# Shaping a minibinder for tomato oxygen-evolving enhancer protein 2

The target is chloroplastic oxygen-evolving enhancer protein 2 from Solanum lycopersicum, and the starting design is a helical minibinder of 94 residues. All structures, and all verdicts on whether binding rises, falls or holds, are computed rather than measured.

Target sequence: YGEAANVFGKPKENTDFLPYNGDGFKLQVPAKWNPSKEVEYPGQVLRYEDNFDSTSNLIVAVTPTDKKSITDYGSPEEFLSKVDYLLGKQAYFGKTDSEGGFESGAVATRNLLEASSATVGGKEYYYLSVLTRTADGDEGGKHQLITATVNDGKLYICKAQAGDKRWFKGAKKFVENAATSFSIA

Starting design: DEEDKIADKIFDLAYSPEVYLKSPKVFAKVFLLWLLPEVPFEERVKEVALHVNLPEEEVRKYAEEIYEKYKNKSLEERLEEAKELVEEFKRENQ

Predicted complex (target, then binder):
């Protein structure tokens, strides 16, 4: 089961997070996750993951761009379509024989749950929440939170994720805080 | 611990290929048995509906029925219901 709150240590509760300062960016990383040398994505410069479940992880990728702002990619939805490689292999579509009248595509394999923007420190950021389902099903649907911005000719992307099994048992706060704490340093 | 192992078995039934890939209704019901009562009611409805793209009102009906029947049942009893839902689905789809 996930992290339990320390009710007897109410004042000055332990922290679940550690600050990370990278080259040009900062974020809070889950204290229980560990650095990983696995590289999944172009421009990846950081990866932390749960030792007991590598589906629970975060990455930061930094790539060159000719854009001046994240908004030059279009809406958050349009931006996501240009970086959909981050979301992994698409899961099943299809009919089921078992549901009588169940139509192809009734189970979405990728759902954009939320897309928003904010200005932080004079820079525009996109925040995206995506739920994807994969054929392996091991940790369930993957909740993927993406924070993106452009600074000094570079596109910065932070993606934190966890599967359902961990998400509902404590990893939600890890994923949310990593993504929302991400900023240009 | 032992309760986490039982809960994981319910989860694994929801995400078994015969359920996960073939039956949004059975998936929704077994997933709701897994979430009960650890997740607030409105969150259960929303999250399940997003996973299977069922109308929220349909998922809400399942969530209400499952909560009323199982809110005072053990994890073992919830697991047995999950197994029965999956076995019934398998029998109907041979």
């Amino acid at each position: 089961y996930g992290e339990a709150a320390n009710v007897f240590g109410k004042p000055k509760e332990n922290t679940d997070f550690l600050p990370y300062n990278g080259d040009g960016f900062k974020l809070q990383v889950p204290a229980k996750w560990n650095p990983s040398k696995e590289v999944e994505y172009p421009g990846q410069v950081l990866r932390y993951e749960d030792n007991f479940d590598s589906t629970s992880n975060l990455i930061v990728a930094v790539t060159p761009t000719d854009k001046k702002s994240i908004t030059d990619y279009g809406s958050p939805e349009e931006f996501l379509s240009k970086v959909d490689y981050l979301l992994g292999k698409q899961a099943y579509f299809g009919k089921t024989d078992s549901e009588g009248g169940f139509e192809s595509g009734a189970v979405a394999t990728r759902n954009l749950l939320e897309a928003s923007s904010a200005t932080v420190g004079g820079k525009e950021y996109y925040y995206l929440s995506v739920l994807t389902r994969t054929a392996d099903g091991d940790e369930g649907g993957k909740h993927q939170l993406i924070t993106a911005t452009v600074n000094d000719g570079k596109l910065y992307i932070c993606k934190a994720q966890a599967g359902d099994k961990r998400w509902f048992k404590g990893a939600k706060k890890f994923v949310e805080n990593a993504a929302t704490s991400f900023s240009i340093a | 611990d032992e309760e986490d192992k039982i809960a994981d078995k319910i989860f694994d039934l929801a995400y078994s290929p015969e359920v996960y890939l073939k039956s949004p209704k059975v998936f929704a019901k077994v997933f709701l048995l897994w979430l009960l009562p650890e997740v607030p009611f409105e969150e259960r409805v929303k999250e399940v509906a997003l996973h299977v793209n069922l109308p929220e009102e349909e998922v809400r009906k399942y969530a209400e029925e499952i909560y009323e029947k199982y809110k005072n049942k053990s994890l073992e009893e919830r697991l047995e219901e999950a197994k029965e839902l999956v076995e019934e689905f398998k029998r109907e789809n041979q």

On the binder's first helix, Asp8 and Asp12 form salt bridges with target Lys169 and Lys165, while Phe11 and Tyr15 meet target Asp164. Binder Tyr20, in helix 2, lies along the target loop bearing Arg133. Helix 3 sets Trp34 and Leu35 against target Phe168, and helix 4 brings Leu50 and His51 to the target's strands.

Each variant mutates the parent sequence, meaning the best binder so far.

## 1. His51Tyr+Ala82Val

Binder His51 touches target Leu131 and hydrogen-bonds to target Asp164 and, through its backbone, Arg133. Ala82, in helix 6, has no steady contact. Do these mutations hurt or help binding?

Prediction: They hurt badly. No reliable pose emerges. Tyrosine may fit poorly beside target Asp164, although its effect cannot be separated from that of Ala82Val.

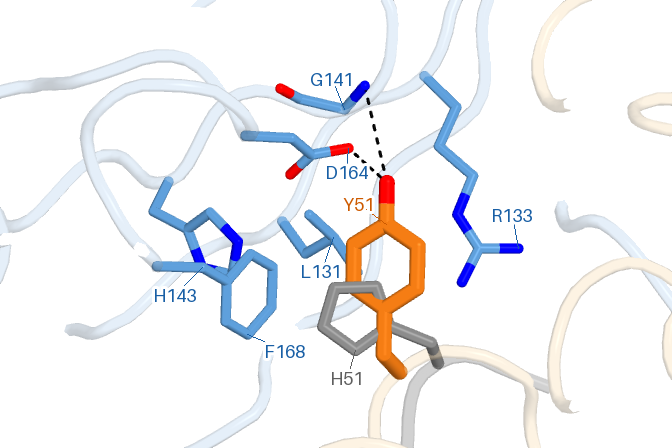
His51Tyr, with the old side chain overlaid in gray, the new one in orange, and target residues including Leu131, His143 and Asp164 in blue. These views use one predicted model apiece and draw its polar contacts as dashes; some don't hold up in repeat predictions, and the text doesn't count them.

## 2. Asp4Glu+Leu21Glu+His51Arg

Binder Asp4 (helix 1) and Leu21 (helix 2) only graze target Lys169 and Thr96, respectively, while His51 hydrogen-bonds to target Asp164. Is binding up, down or flat?

Prediction: Up, and this becomes the parent sequence. Binder Arg51 forms a salt bridge with target Asp164, hydrogen-bonds to target His143 and keeps the contact with target Leu131. The new glutamates remain peripheral. A long, positive side chain reaching an acidic partner is a plausible explanation, though no variant isolates it.

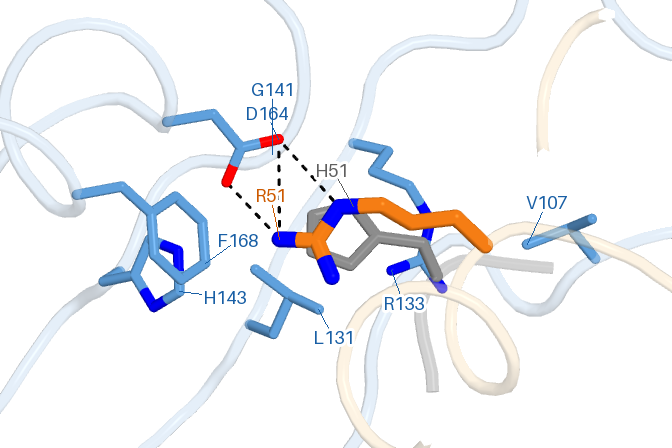
His51Arg among target Leu131, Arg133, His143 and Asp164.

## 3. Pro37Tyr+Glu38Tyr

In binder helix 3, Pro37 has no steady partner and Glu38 forms a salt bridge with target Lys169. Imagine both as tyrosine: how would affinity compare?

Prediction: Higher affinity, and both mutations carry forward. Binder Tyr38 rests against target Phe168 and Lys169, while binder Asp8 takes up the salt bridge. Aromatic cover for this target helix probably helps. Binder Tyr37 makes no lasting contact, but removing proline could also benefit its own helix.

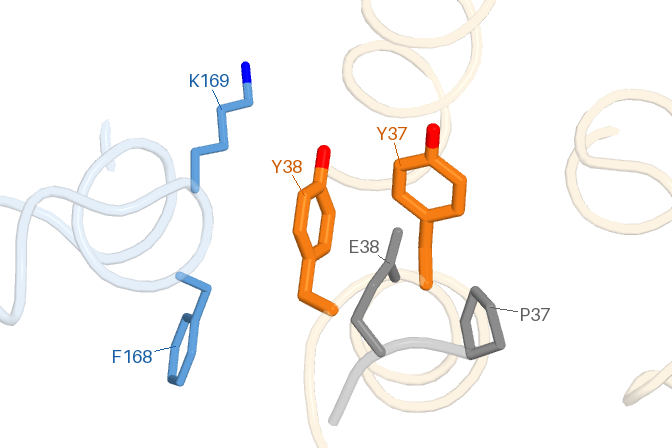
Pro37Tyr+Glu38Tyr, shown with target Phe168 and Lys169.

## 4. Trp34Phe+Glu47Gln+Leu50Asn+Glu76Leu

Binder Trp34 touches target Lys165 and Phe168, and Glu47 (helix 4) also meets that ring. Leu50 lies against target Leu113 and Leu131, while Glu76 (helix 6) has no partner. Is this variant better, worse or the same?

Prediction: About the same, so the parent sequence stays. Binder Phe34 and Gln47 keep target Phe168, and Asn50 keeps target Leu113. Their lost contacts may be dispensable, or offset by gains such as binder Phe31 reaching target Phe168.

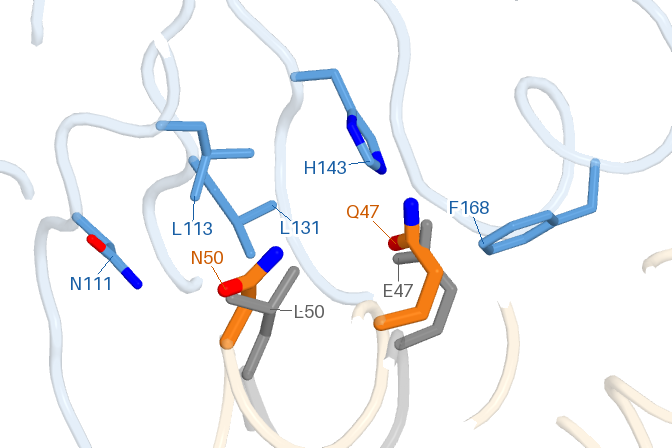
Glu47Gln+Leu50Asn beside target Asn111, Leu113, Leu131 and Phe168.

## 5. Glu47Gln+Leu50Asn

Binder Glu47 meets target Phe168, and Leu50 meets the target's strand leucines. How does this pair of mutations alone affect the bound state?

Prediction: Its stability is essentially unaltered, and the pair is not adopted here. Binder Asn50 loses target Leu131 but retains a backbone hydrogen bond to target Asn111, which needs no particular side chain. Gln47 still meets target Phe168, suggesting that the negative charge is unnecessary.

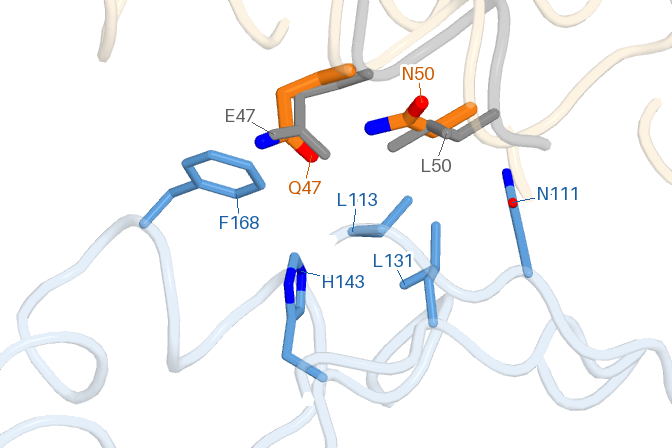
Glu47Gln+Leu50Asn with target Asn111, Leu113 and Phe168.

## 6. Leu50Asn+Phe89Tyr

Binder Leu50 contacts target Asn111, Leu113 and Leu131, whereas Phe89 (helix 6) has no steady contact. Does this combination hurt or help?

Prediction: Neither, and the parent sequence stands. Binder Asn50 again keeps target Asn111 and Leu113. Tyr89 finds no partner on the target, which may be why its added hydroxyl matters little.

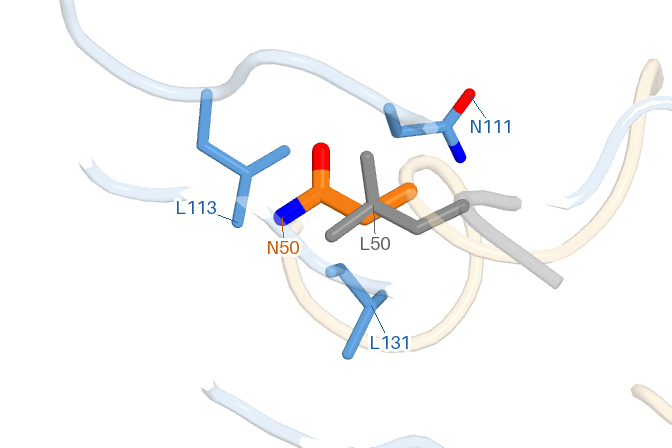
Leu50Asn beside target Asn111, Leu113 and Leu131.

## 7. Leu50Asn+Glu76Leu

The binder gives up a leucine facing the target's strands and gains one at a non-contacting position in helix 6. Up, down or flat for binding?

Prediction: Flat, leaving the parent sequence in place. Binder Asn50 behaves as before, and Leu76 stays out of the interface. Arg51 trades its backbone hydrogen bond to target Arg133 for one to target Ala108, possibly an even exchange.

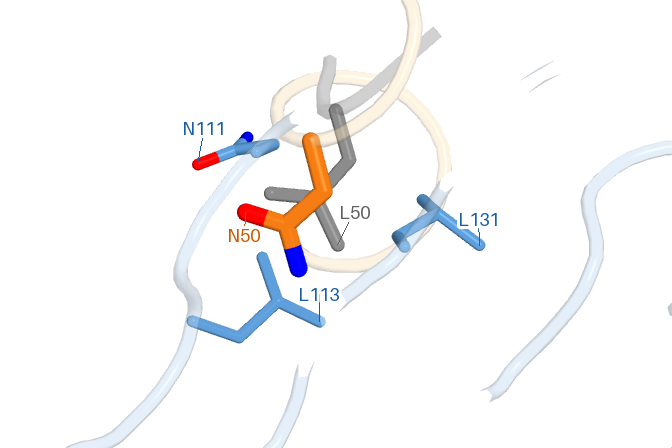
Leu50Asn with target Asn111, Leu113 and Leu131.

## 8. Asp8Trp+Tyr15His+Leu35Ala

Binder Asp8 pairs with target Lys169, Tyr15 hydrogen-bonds to target Asp164, and Leu35 leans on target Phe168. Picture all three replaced: how would affinity compare?

Prediction: Much lower affinity, and the variant is dropped. The pose shifts. Binder Trp8 touches target Lys165 and Lys169 but cannot form a salt bridge, His15 lacks the hydrogen bond, and Ala35 loses contact. Each mutation removes an interaction, so any or all could be responsible.

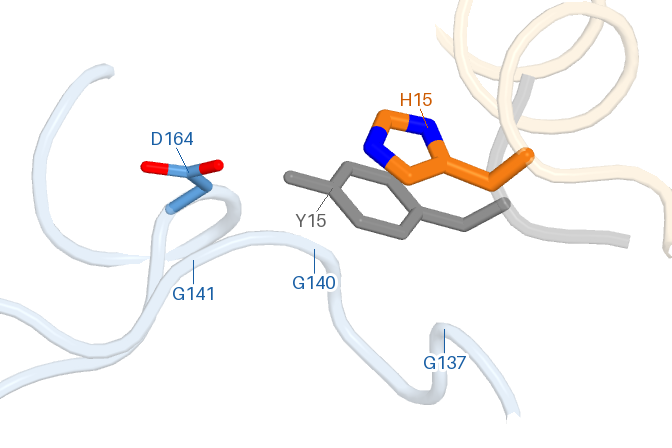
Tyr15His near target Gly140, Gly141 and Asp164.

## 9. Phe11Tyr+Val39Phe

Binder Phe11 nestles among target Glu139, Gly140, Asp164 and Lys165. Val39, in a binder loop, touches target Phe168. Is the variant better, worse or the same for binding?

Prediction: Far worse, so it is set aside. In a shifted pose, binder Tyr11 hydrogen-bonds to target Asp164, while binder Tyr15 loses that bond. Phe39 still meets target Phe168. The new hydroxyl may compete with Tyr15, or the bulkier loop residue may displace the binder.

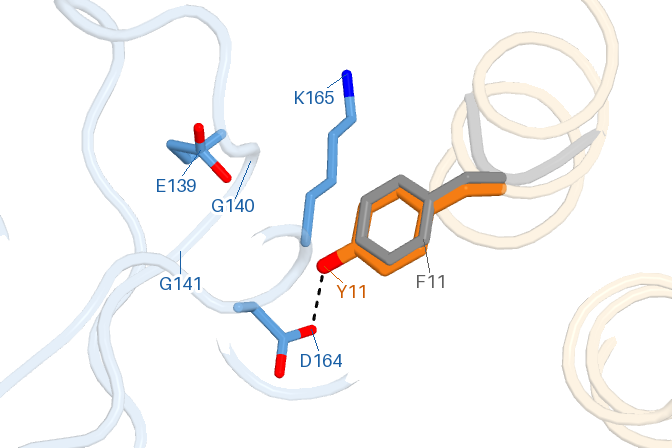
Phe11Tyr among target Glu139, Gly140, Asp164 and Lys165.

## 10. Trp34Phe+Arg44Met+Glu47Gln+Leu50Asn

Binder Trp34 and Glu47 border target Phe168, Leu50 faces the target's strands, and Arg44 (helix 4) has no steady partner. What happens to the bound state?

Prediction: It is about as stable, and the parent sequence remains. Binder Met44 makes no lasting contact. Phe34 and Gln47 preserve contact with target Phe168, as Asn50 does with target Leu113, which apparently suffices.

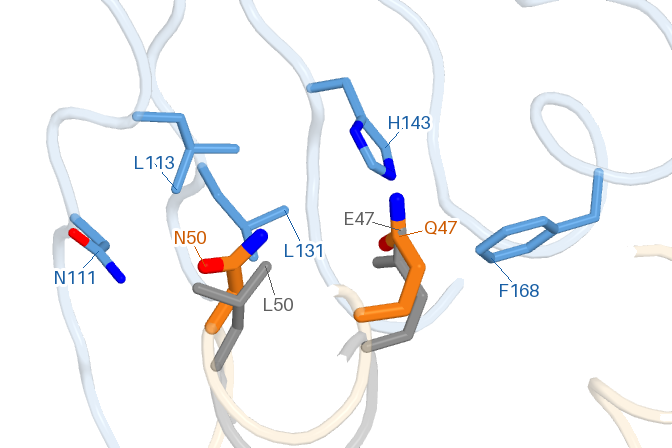
Glu47Gln+Leu50Asn near target Leu113, Leu131 and Phe168.

## 11. Glu21Lys+Lys25Glu+Trp34Tyr+Phe89Tyr

Binder Glu21 touches target Tyr92, Lys25 (helix 3) brushes target Glu99, and Trp34 meets target Lys165 and Phe168. Binder Phe89 has no partner. Do the mutations hurt or help?

Prediction: Neither, and none is kept. Binder Lys21 lies against target Gly101 and Phe102, with a backbone hydrogen bond to target Glu103. Tyr34 keeps target Phe168, while binder Glu25 and Tyr89 make no steady contact. Neither charge reversal breaks a salt bridge to the target, perhaps explaining the tolerance.

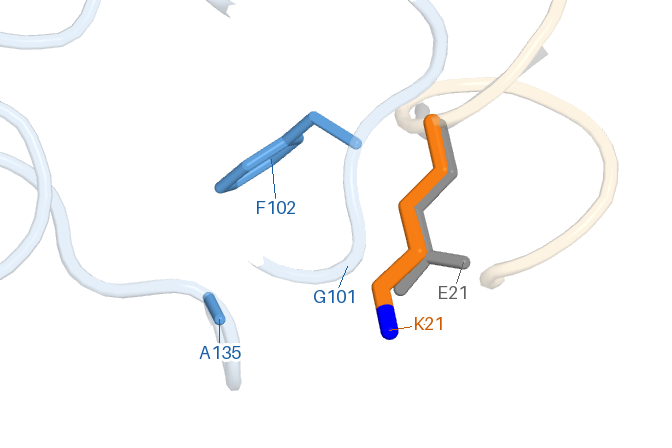
Glu21Lys with target Gly101, Phe102 and Ala135.

## 12. Ala7Leu+Glu47Gln+Leu50Asn+Glu58Lys

Binder Ala7 (helix 1) and Glu58 (helix 5) lack steady contacts, while Glu47 meets target Phe168 and Leu50 the target's strands. Does binding go up, go down or stay flat?

Prediction: Slightly up, making this the parent sequence. Binder Gln47 and Asn50 touch target Phe168 and Leu113, respectively, though the bond to target Asn111 is gone. That pair was neutral alone, and binder Leu7 and Lys58 gain no partners, so the contacts do not explain this small gain.

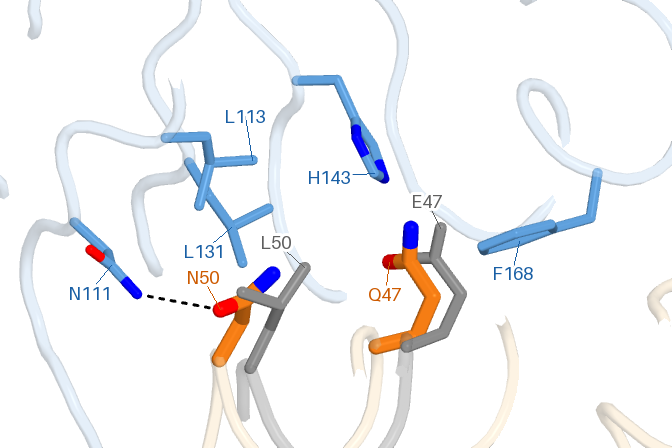
Glu47Gln+Leu50Asn alongside target Asn111, Leu113 and Phe168.

## 13. Phe11Trp+Tyr20Ala

Binder Phe11 sits between the target's Glu139 loop and Asp164 helix. Tyr20 touches target Val107 and hydrogen-bonds to target Arg133. Suppose only these two change: how would affinity compare?

Prediction: Lower affinity, so neither carries forward. Binder Trp11 hydrogen-bonds to the backbone of target Asp138, and Ala20 makes backbone bonds to target Ser98 and Gly101. The pose moves, breaking binder Asp12's salt bridge and Tyr15's bond to target Asp164. Enlarging one ring, removing the other, or both may unseat the binder.

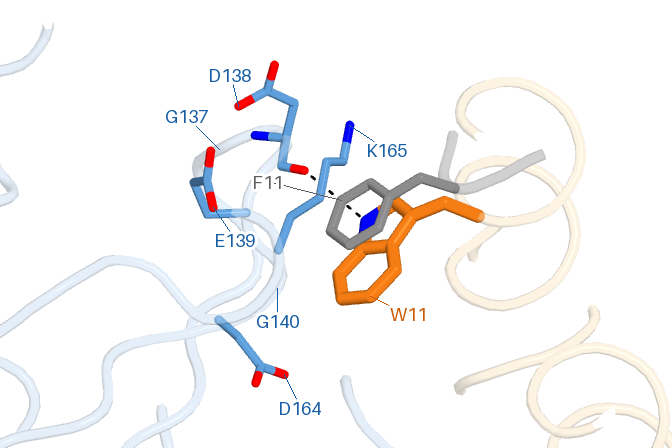
Phe11Trp among target Asp138, Glu139, Asp164 and Lys165.

## 14. Phe31Met+Trp34Phe+Ala49Leu+Asn53Glu

In binder helix 3, Phe31 skims target Asp164 and Phe168, and Trp34 meets target Lys165 and Phe168. Binder Ala49 (helix 4) and Asn53 (a loop) have no steady partners. Is binding better, worse or the same?

Prediction: Far worse, and the variant is discarded. Binder Met31 and Phe34 stay near target Phe168, but the pose shifts, bringing Leu49 and Glu53 toward target Arg110. Binder Tyr20 loses its bond to target Arg133. Trp34Phe was tolerated earlier, so the other mutations, or the combination, are likelier causes.

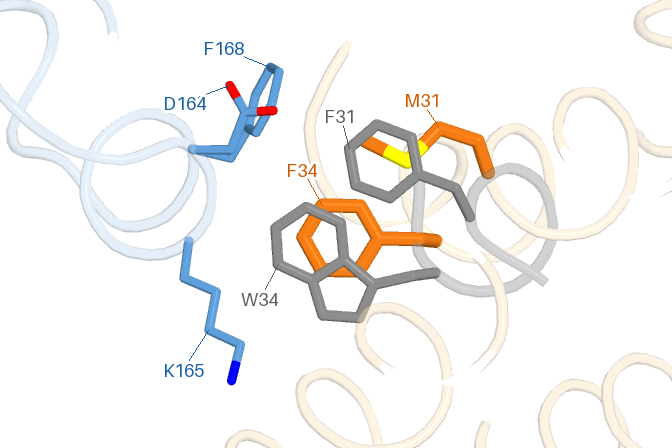
Phe31Met+Trp34Phe beside target Asp164, Lys165 and Phe168.

## 15. Trp34Tyr+Tyr38Ile+Gln47Thr

All three binder residues touch target Phe168. Trp34 also reaches target Lys165, and Tyr38 target Lys169. How do these mutations affect the bound state?

Prediction: It is destabilised, and the parent sequence stays. The replacements keep target Phe168 but miss the lysines, and the binder shifts toward target Phe8. Since Trp34Tyr was tolerated before, suspicion falls on isoleucine and threonine, whose short, branched side chains tend to suit helices poorly.

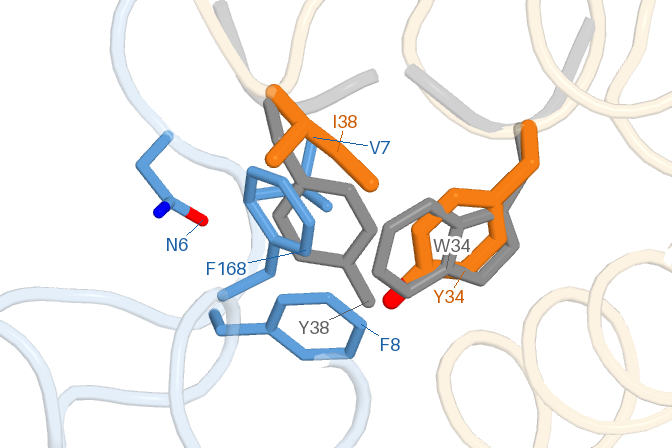
Trp34Tyr+Tyr38Ile with target Phe8 and Phe168.

## 16. Pro24Ile+Gln47Val

Binder Pro24 (helix 3) has no steady contact in the parent sequence, and Gln47 touches target Phe168. Does this pair hurt or help?

Prediction: It hurts and is not kept. Binder Ile24 gains contacts with target Thr96, Gly100 and Phe102, and Val47 keeps target Phe168. However, binder Tyr20 and Arg51 lose their hydrogen bonds to target Arg133 and His143, respectively. Those losses may outweigh the added contacts.

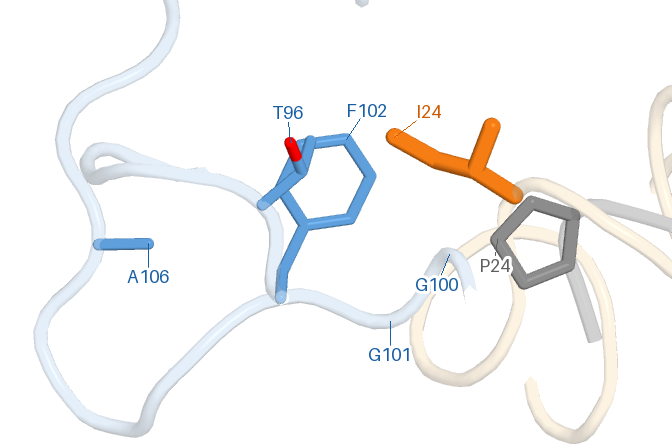
Pro24Ile near target Thr96, Gly100 and Phe102.

## The resulting design

Variant 12 is the best overall. It is predicted to bind far better than the starting design, with a confidently modelled interface, and carries Asp4Glu+Ala7Leu+Leu21Glu+Pro37Tyr+Glu38Tyr+Glu47Gln+Leu50Asn+His51Arg+Glu58Lys.

Final sequence: DEEEKILDKIFDLAYSPEVYEKSPKVFAKVFLLWLLYYVPFEERVKQVANRVNLPEEKVRKYAEEIYEKYKNKSLEERLEEAKELVEEFKRENQ

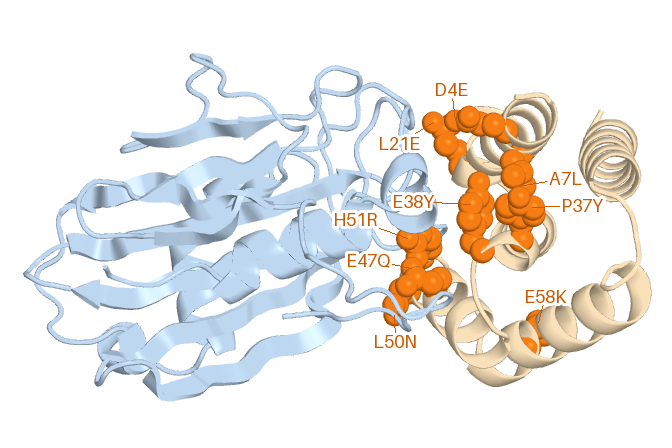
The final complex, with the target pale blue, the binder pale orange, and side chains that differ from the start as orange spheres.

## What this target wants

The predictions favor a binder that surrounds the target helix bearing Asp164, Lys165, Phe168 and Lys169. Because the mutations came in groups, individual preferences are inferred.

Binder Arg51 and Tyr15 supply a positive charge and a hydroxyl for target Asp164, while acidic binder residues at 4, 8 and 12 pair with the lysines. Around target Phe168, the favored binder has aromatics at 34 and 38, aliphatic side chains at 35 and 39, and glutamine or glutamate at 47. Binder Phe11 and Tyr20 engage the neighbouring target loops, and position 50 accepts leucine or asparagine.

The predictions disfavor combinations that put tyrosine at binder position 51, enlarge 11 or 39, strip 20 or 35 to alanine, replace Asp8 and Tyr15, or place beta-branched residues at 38 or 47. They favor preserving the pose and its bonds to target Arg133, His143 and Asp164 over collecting new contacts at the rim.